Tuning a minibinder against dephospho-CoA kinase

The binder covers a surface of dephospho-CoA kinase from Planctomycetota where helices and neighbouring loops present aliphatic and aromatic side chains ringed by arginines. All structures and effects on binding here are computed predictions, not measurements.

Target sequence: MPSRAWRRGKPTIGLCGGIGSGKSTVARLFGELGCLVIDSDALNREVLKREDVRRRLVEWWGCSILDADGELDRAKVAKIVFSDPQQRDRLESLTHPLIGEAREAMILQGLTEPKVKAFILDSPLLFERNLDRLCDSVVFVDSSEPARIKRLEKSRGWDAATIRARERWQLPLEEKRRRSQYRIPNDGSLDELRTHVARVLRDLLSRSAPQG

Starting binder, 93 residues: GDEEGEETEEEKEEKEKKEKSREELVEIVEEQMRKEVKELVKDEGKITEEQAEEYLRILRLKFGQLFSMFDDVLEGQYERLDNILVEFVRSYL

Predicted structure:
Amino acid sequence: MPSRAWRRGKPTIGLCGGIGSGKSTVARLFGELGCLVIDSDALNREVLKREDVRRRLVEWWGCSILDADGELDRAKVAKIVFSDPQQRDRLESLTHPLIGEAREAMILQGLTEPKVKAFILDSPLLFERNLDRLCDSVVFVDSSEPARIKRLEKSRGWDAATIRARERWQLPLEEKRRRSQYRIPNDGSLDELRTHVARVLRDLLSRSAPQG
Amino acid sequence: GDEEGEETEEEKEEKEKKEKSREELVEIVEEQMRKEVKELVKDEGKITEEQAEEYLRILRLKFGQLFSMFDDVLEGQYERLDNILVEFVRSYL
Repeated sequence: MPSRAWRRGKPTIGLCGGIGSGKSTVARLFGELGCLVIDSDALNREVLKREDVRRRLVEWWGCSILDADGELDRAKVAKIVFSDPQQRDRLESLTHPLIGEAREAMILQGLTEPKVKAFILDSPLLFERNLDRLCDSVVFVDSSEPARIKRLEKSRGWDAATIRARERWQLPLEEKRRRSQYRIPNDGSLDELRTHVARVLRDLLSRSAPQG
Repeated sequence: GDEEGEETEEEKEEKEKKEKSREELVEIVEEQMRKEVKELVKDEGKITEEQAEEYLRILRLKFGQLFSMFDDVLEGQYERLDNILVEFVRSYL
């Protein structure tokens, strides 16, 4: 079923790609063209900063999960949720609906803003967390392995072995590409990338939502 | 201030330790996942090798989802991660 936003002319576009593919640059370019970028990691962080959420976690796990500043000690939270599936389920049952509400609120607000043309759902694990089911189309940011490795060595100091290990713990890039409706190559200049992003957005906006 | 141009011996040694820790992390995670899945096949006899490979695939994806949320706070602490990995793998099998 097409999303309610797409039926109102504003599709939700999922954005995926390999580690180091330049997905964040593509997201920014979509934003410059009038898309509202929904950053899933930012939403998760905002939910975890809510006073009511932190209070609930302290009720479950005690004040020991707070640091000296009264913020969540993420290392202690990790220890709990990696080692205890019931506590993992508790945390996800609390936070996932709140993240979903925050995402929906952004979409509803964007539907009322004439300048917003579409929504970009930017998640590092789009397919792995089934967020693609919220998208009307998915765009795959396609960059060669050498280019991706070079970017990550420069930006994070990761070696090729670390990058390949992290990719092993995600869906294979070929599967992500196969499940995507659009491809944006990112092996050339920034101007070439802008042209690709604009072309893909133009095509997406020219399509009418399917009738059920 | 000028670490790009003049790495101290201490900085070089710390960088090498972080690189080794990442490589050891990969080995620890993969070995533990394979071990626990193999024990499930061996001890219960209720799953095929094909089912075992599917469980391993699922474990890798579930681990990746959790690890991506916390890798910054777990990096460089592989002894702590080793204990967490045993509990994590057992929670799915």

The binder's second helix makes most of the starting contacts, reaching target F82 and W169, with the first and third helices alongside. Each trial alters the best design so far, called the baseline. Residues belong to the binder unless marked as the target's.

The first trial pairs L61V with I84M. L61 in the second helix rests on target Q170 and L171, and I84 in the third on target K79 and F82. Once both are introduced, the predicted interaction is about the same, and the baseline stays. V61 trades target L171 for E128, while M84 keeps the same partners. These hydrophobic swaps seem tolerable together.

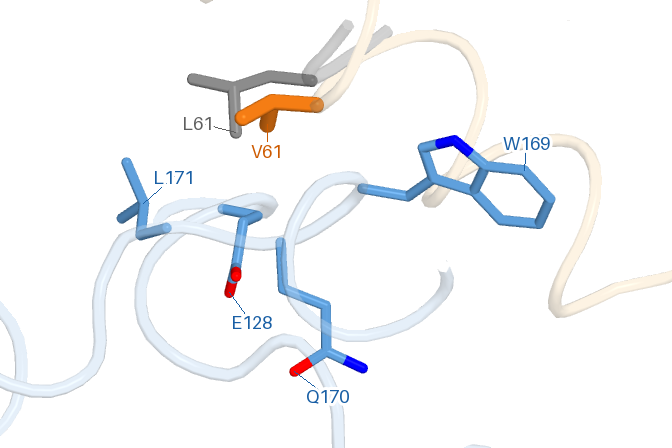
L61V near target E128, Q170 and L171, with the old side chain gray, the new one orange and target residues blue. These views use one predicted model apiece and draw its polar contacts as dashes; the discussion ignores those that don't recur across predictions.

Next come F70D and R80Y. F70 in the second helix packs against target V77, A78, V81 and F82, while R80 in the third grazes target K79. The pair renders the binder far less potent in the prediction and is dropped. No reliable binding arrangement emerges. Burying a charge on a hydrophobic patch is a plausible cause, though R80Y may contribute.

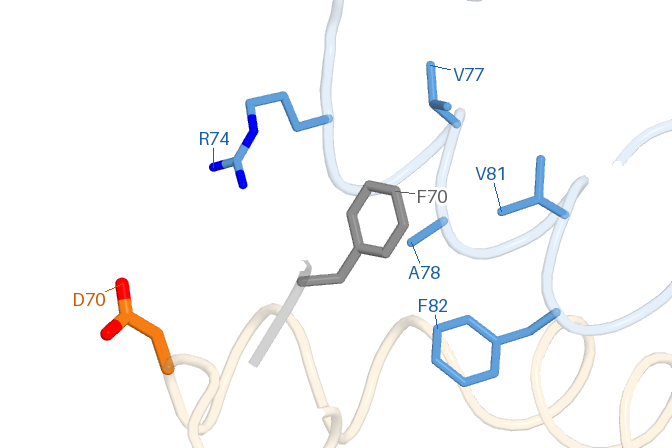
F70D, overlaid on the earlier pose, with target V77, A78, V81 and F82.

Q32R changes a first-helix residue with no consistent target contact. If tested, it is expected to come out ahead, and it becomes the baseline. R32 finds no lasting partner either. Elsewhere, R34 leaves the similarly charged target R168, and F70 loses target F82. Less repulsion may help, but the cause is unclear.

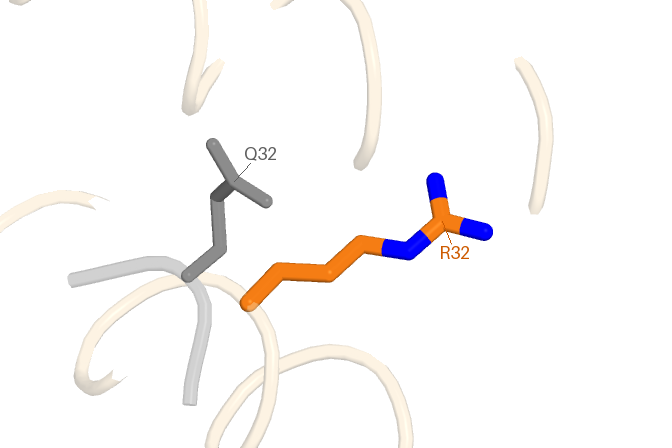
Q32R, with no target residue near enough to draw.

L61Y replaces the leucine lying against target Q170 and L171. This variant's affinity is estimated to be lower, so leucine stays. Y61 packs on target E128 and hydrogen-bonds to its backbone, but Q65 loses its packing there, and E30 its hydrogen bond to target W169. Since valine seemed acceptable, the larger ring may be displacing useful contacts.

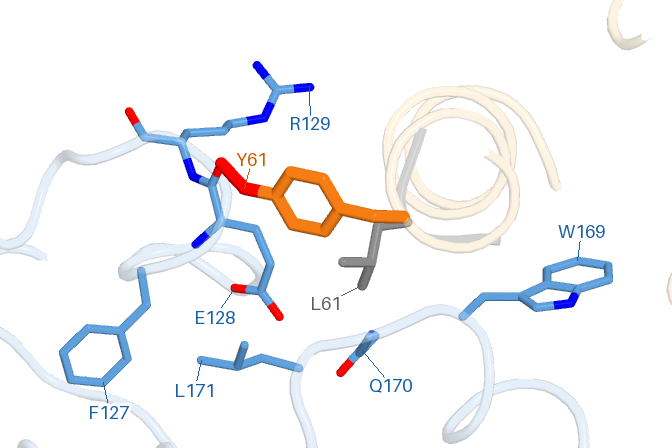
L61Y with target E128, W169, Q170 and L171.

V86E puts a charge at a third-helix position that does not regularly meet the target. Once it is introduced, the modelled interaction holds about steady, and the change is not kept. E86 also lacks a partner. The salt bridge from E30 to target R168 and the contact of L66 with target V81 disappear at little apparent cost.

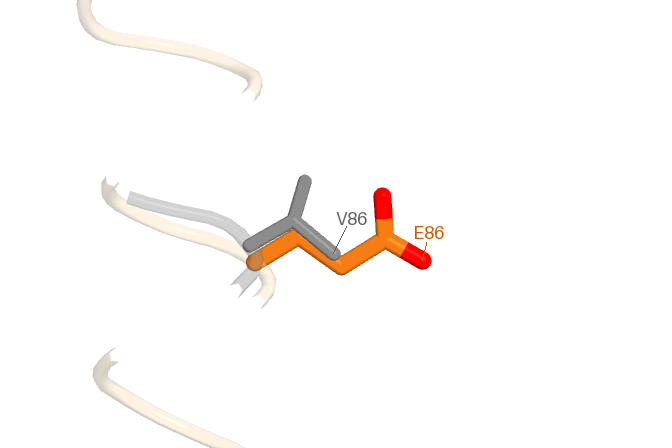
V86E, with no target residue in drawing range.

F70Y adds a hydroxyl to the ring that now sits on target V77, A78 and V81. It renders the binder more potent in the prediction and joins the baseline. Y70 keeps those partners and regains target F82, so fuller aromatic coverage of the patch may explain the gain.

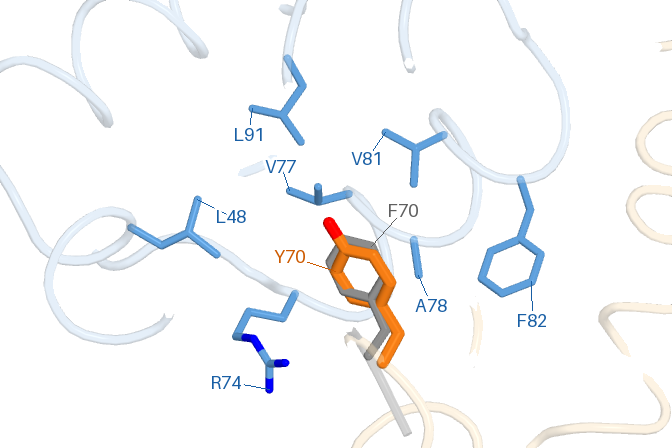
F70Y with target V77, A78, V81 and F82.

E75P alters a loop residue just past the second helix, with no stable target contact. If tested, it should fall behind the baseline, so it is set aside. P75 gains no partner, although E19 now reaches target R156 and W158, and E23 target T162. Proline restricts the backbone and may strain the turn.

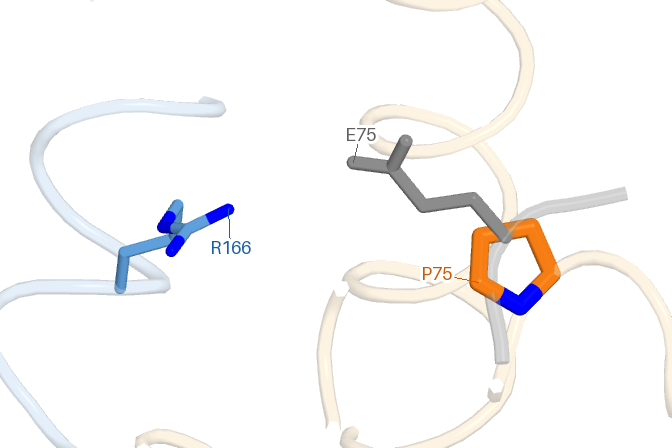
E75P with target R166.

Y92K replaces a third-helix tyrosine that packs against target R88 and hydrogen-bonds to it. The variant's affinity is estimated to be lower, and tyrosine is retained. K92 makes no lasting contact, probably because lysine lacks the ring and shares the arginine's positive charge.

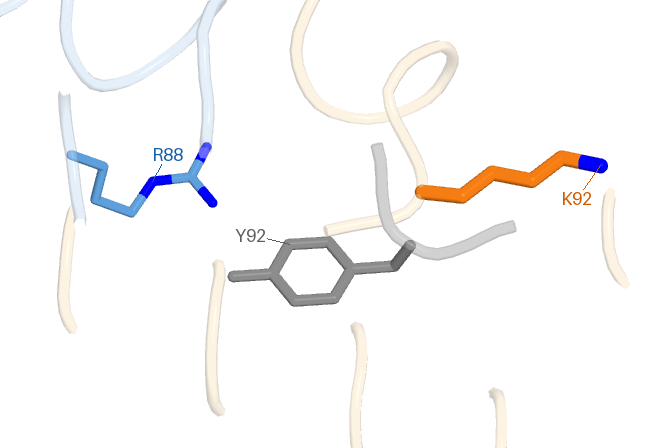
Y92K with target R88.

Q65R changes a second-helix glutamine that lies on target L125 and E128 and hydrogen-bonds through its backbone to target R129. Once it is introduced, the predicted interaction weakens sharply, and the baseline stands. The binder can no longer be placed with confidence. Target E128 might seem a good partner, but arginine may be too long here, and target R129 could repel it.

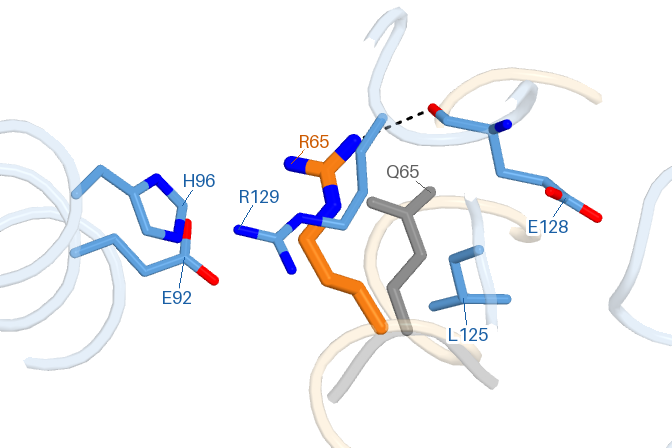
Q65R with target L125, E128 and R129.

The next trial combines S21E with Y70F. S21 in the first helix has no regular partner, while Y70 covers target V77, A78, V81 and F82. The pair renders the binder far more potent in the prediction and forms the new baseline. F70 keeps all but target F82, and the binder shifts. Its first helix leaves target A165, R168 and W169, while E24 forms a salt bridge with target K79 and L25 packs on target A78 and K79.

This design differs from the earlier Q32R baseline only by S21E, which points to the glutamate as the source of the gain. Yet E21 sits near the negative target D73, so its own contact does not explain the benefit. It may act by favoring the shifted placement.

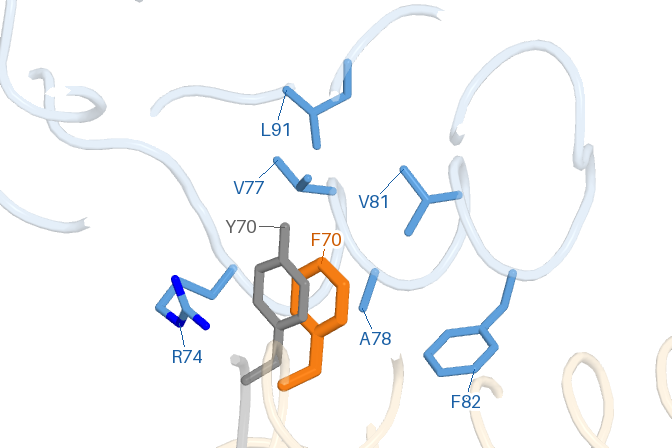
Y70F with target V77, A78, V81 and F82.

E21V removes that negative charge beside target D73. If tested, it is expected to finish far behind, and glutamate stays. V21 has no steady partner, the binder shifts again, and F70 picks up target R74. Both serine and valine fare worse here, suggesting that glutamate's effect on placement outweighs any local repulsion.

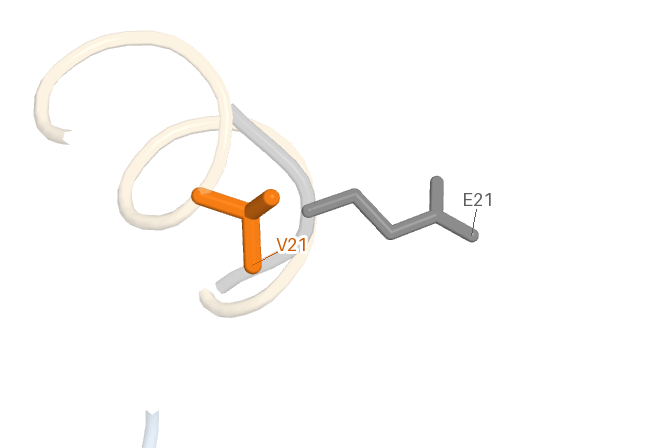
E21V, with the earlier binder overlaid on the variant's pose and no target residue near enough to draw.

L25F enlarges a first-helix side chain that rests on target A78, K79 and F82. The variant's affinity is estimated to be much lower, so it is discarded. F25 loses those contacts as the binder moves, and Q65 stops packing on target R129. The rigid ring probably cannot fit where leucine does.

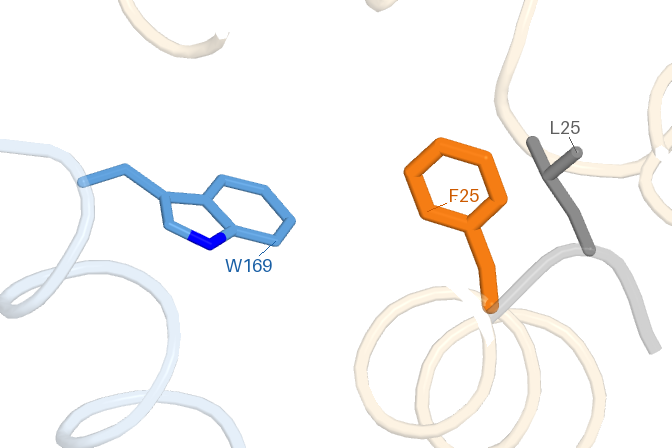
L25F and target W169, with the earlier binder overlaid on the variant's pose.

M69L changes a second-helix residue whose backbone hydrogen-bonds to target R74. Once it is introduced, the modelled interaction weakens greatly, and methionine remains. No dependable pose is found. Leucine could make the same backbone bond, so that contact does not explain the loss; its branched shape may fit less well.

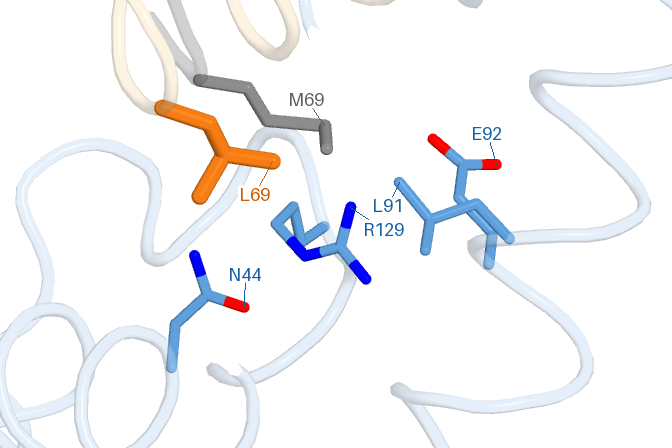
M69L with target N44, L91, E92 and R129.

R60V replaces a second-helix arginine that lies on target W169, near the positive target R168. It renders the binder much less potent in the prediction and is rejected. V60 still touches the tryptophan, but the binder shifts. R22 and E23 form salt bridges with target D159 and R164, while E24 loses target K79 and L25 loses target A78. A long cation against the aromatic ring may be worth the nearby repulsion.

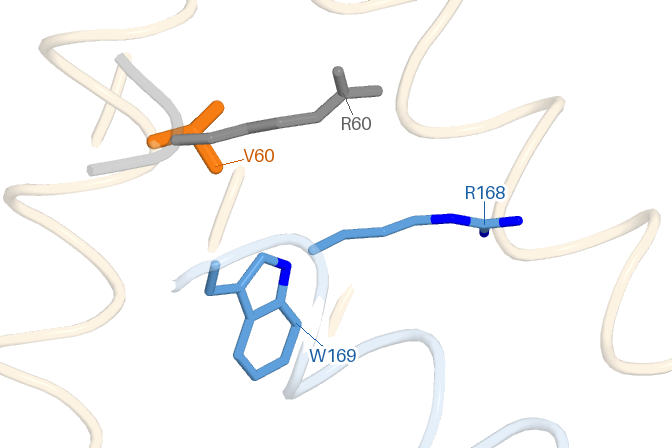
R60V with target R168 and W169.

L66E and S68F arrive together in the second helix, where L66 touches target F82 and R88, and S68 touches target L125. If tested, the pair should come out roughly level, so the baseline is kept. E66 adds a salt bridge with target R88, and F68 extends to target W169 and Q170. However, Q65 loses a hydrogen bond to the target E128 backbone, and R32 nears the positive target R88. Gains and losses may cancel.

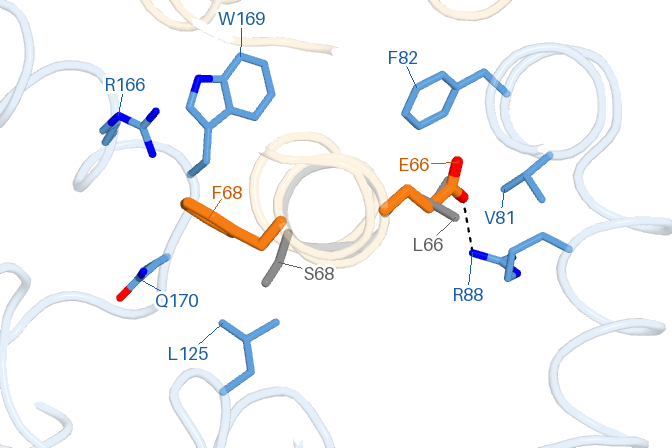
L66E and S68F with target F82, R88, L125, W169 and Q170.

Q65Y replaces the glutamine that now packs on target E128 and R129 and hydrogen-bonds with both. The variant's affinity is estimated to be far lower, and glutamine stays. The binder docks differently, with Y65 against target E92, H96 and I99 and hydrogen-bonded to target T95. As with arginine, a larger side chain seems incompatible with the baseline's fit.

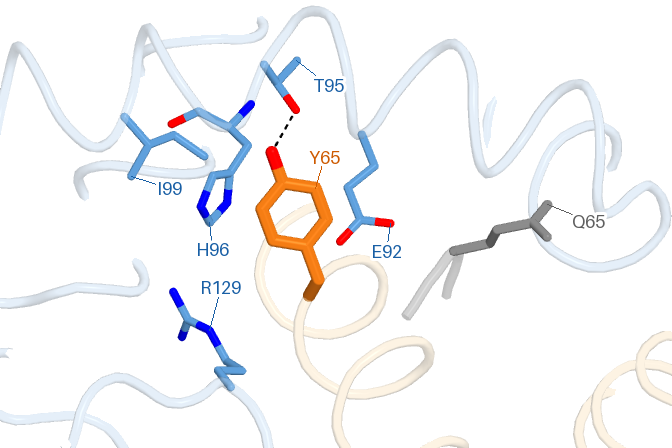
Q65Y and target E92, T95, H96 and I99, with the earlier binder overlaid on the variant's pose.

V73L lengthens a second-helix residue that sits against target R74 and A75. Once it is introduced, the predicted interaction becomes far weaker, so valine is kept. The variant has no convincing placement, which suggests little room for extra bulk.

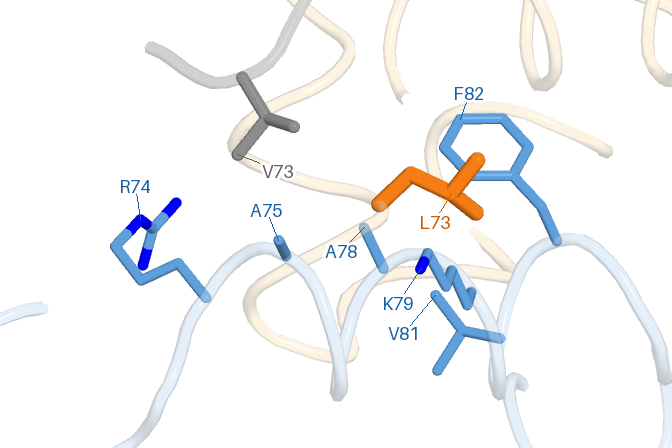
V73L, overlaid on the earlier pose, with target R74, A75 and A78.

D72W replaces a second-helix aspartate that packs on target R74 and forms a salt bridge with it. The change renders the binder far less potent in the prediction and is not adopted. Its position on the target becomes uncertain, probably because tryptophan removes the charge pairing while adding a large ring.

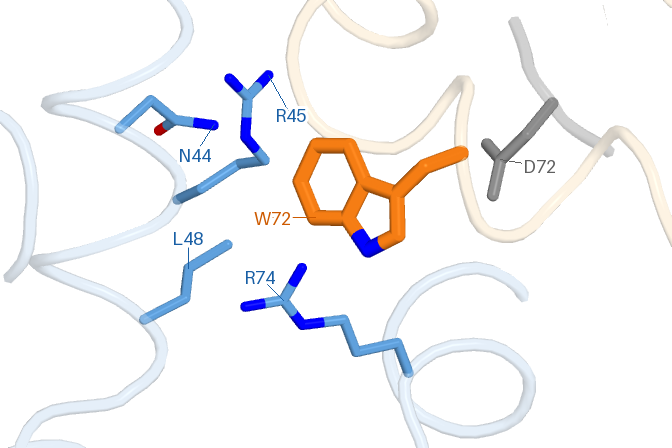
D72W with target N44, R45, L48 and R74.

The best design overall carries just S21E and Q32R. It has a confidently modelled interface and is predicted to bind far better than the start.

Final binder: GDEEGEETEEEKEEKEKKEKEREELVEIVEERMRKEVKELVKDEGKITEEQAEEYLRILRLKFGQLFSMFDDVLEGQYERLDNILVEFVRSYL

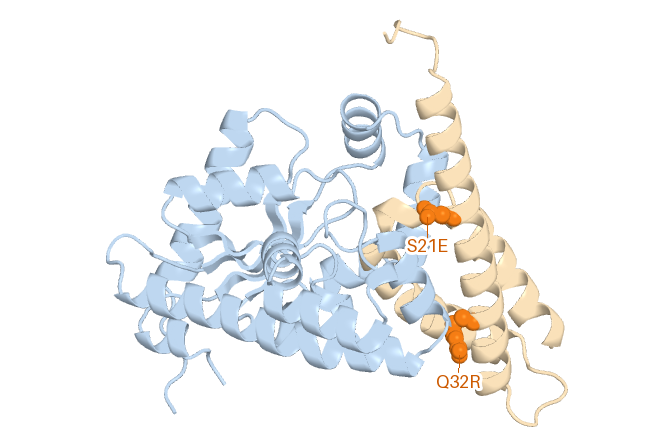
The final complex, with the target pale blue, the binder pale orange and side chains that differ from the start as orange spheres.

The predictions favor a closely fitted second helix: an aromatic ring at 70 on target V77, A78 and V81, compact valine at 73, aspartate at 72 against target R74, methionine at 69, glutamine at 65 beside target E128 and R129, arginine at 60 on target W169, and a modest aliphatic residue at 61. In the first helix they favor E21, R32 and L25, with E24 pairing with target K79.

The final model also places F63 and F67 against target F82 and W169, pairs D71 with target R166, and brings Y78, L81, D82 and L85 of the third helix onto target W169, though no trial varies these. The predictions disfavor larger side chains at 25, 61, 65, 72 and 73, loss of the charges at 21 and 60, and probably an acid at 70. In earlier baselines, proline at 75 and lysine at 92 also fare worse. Added contacts alone are a poor guide, as this surface appears to reward those that suit the placement of the whole binder.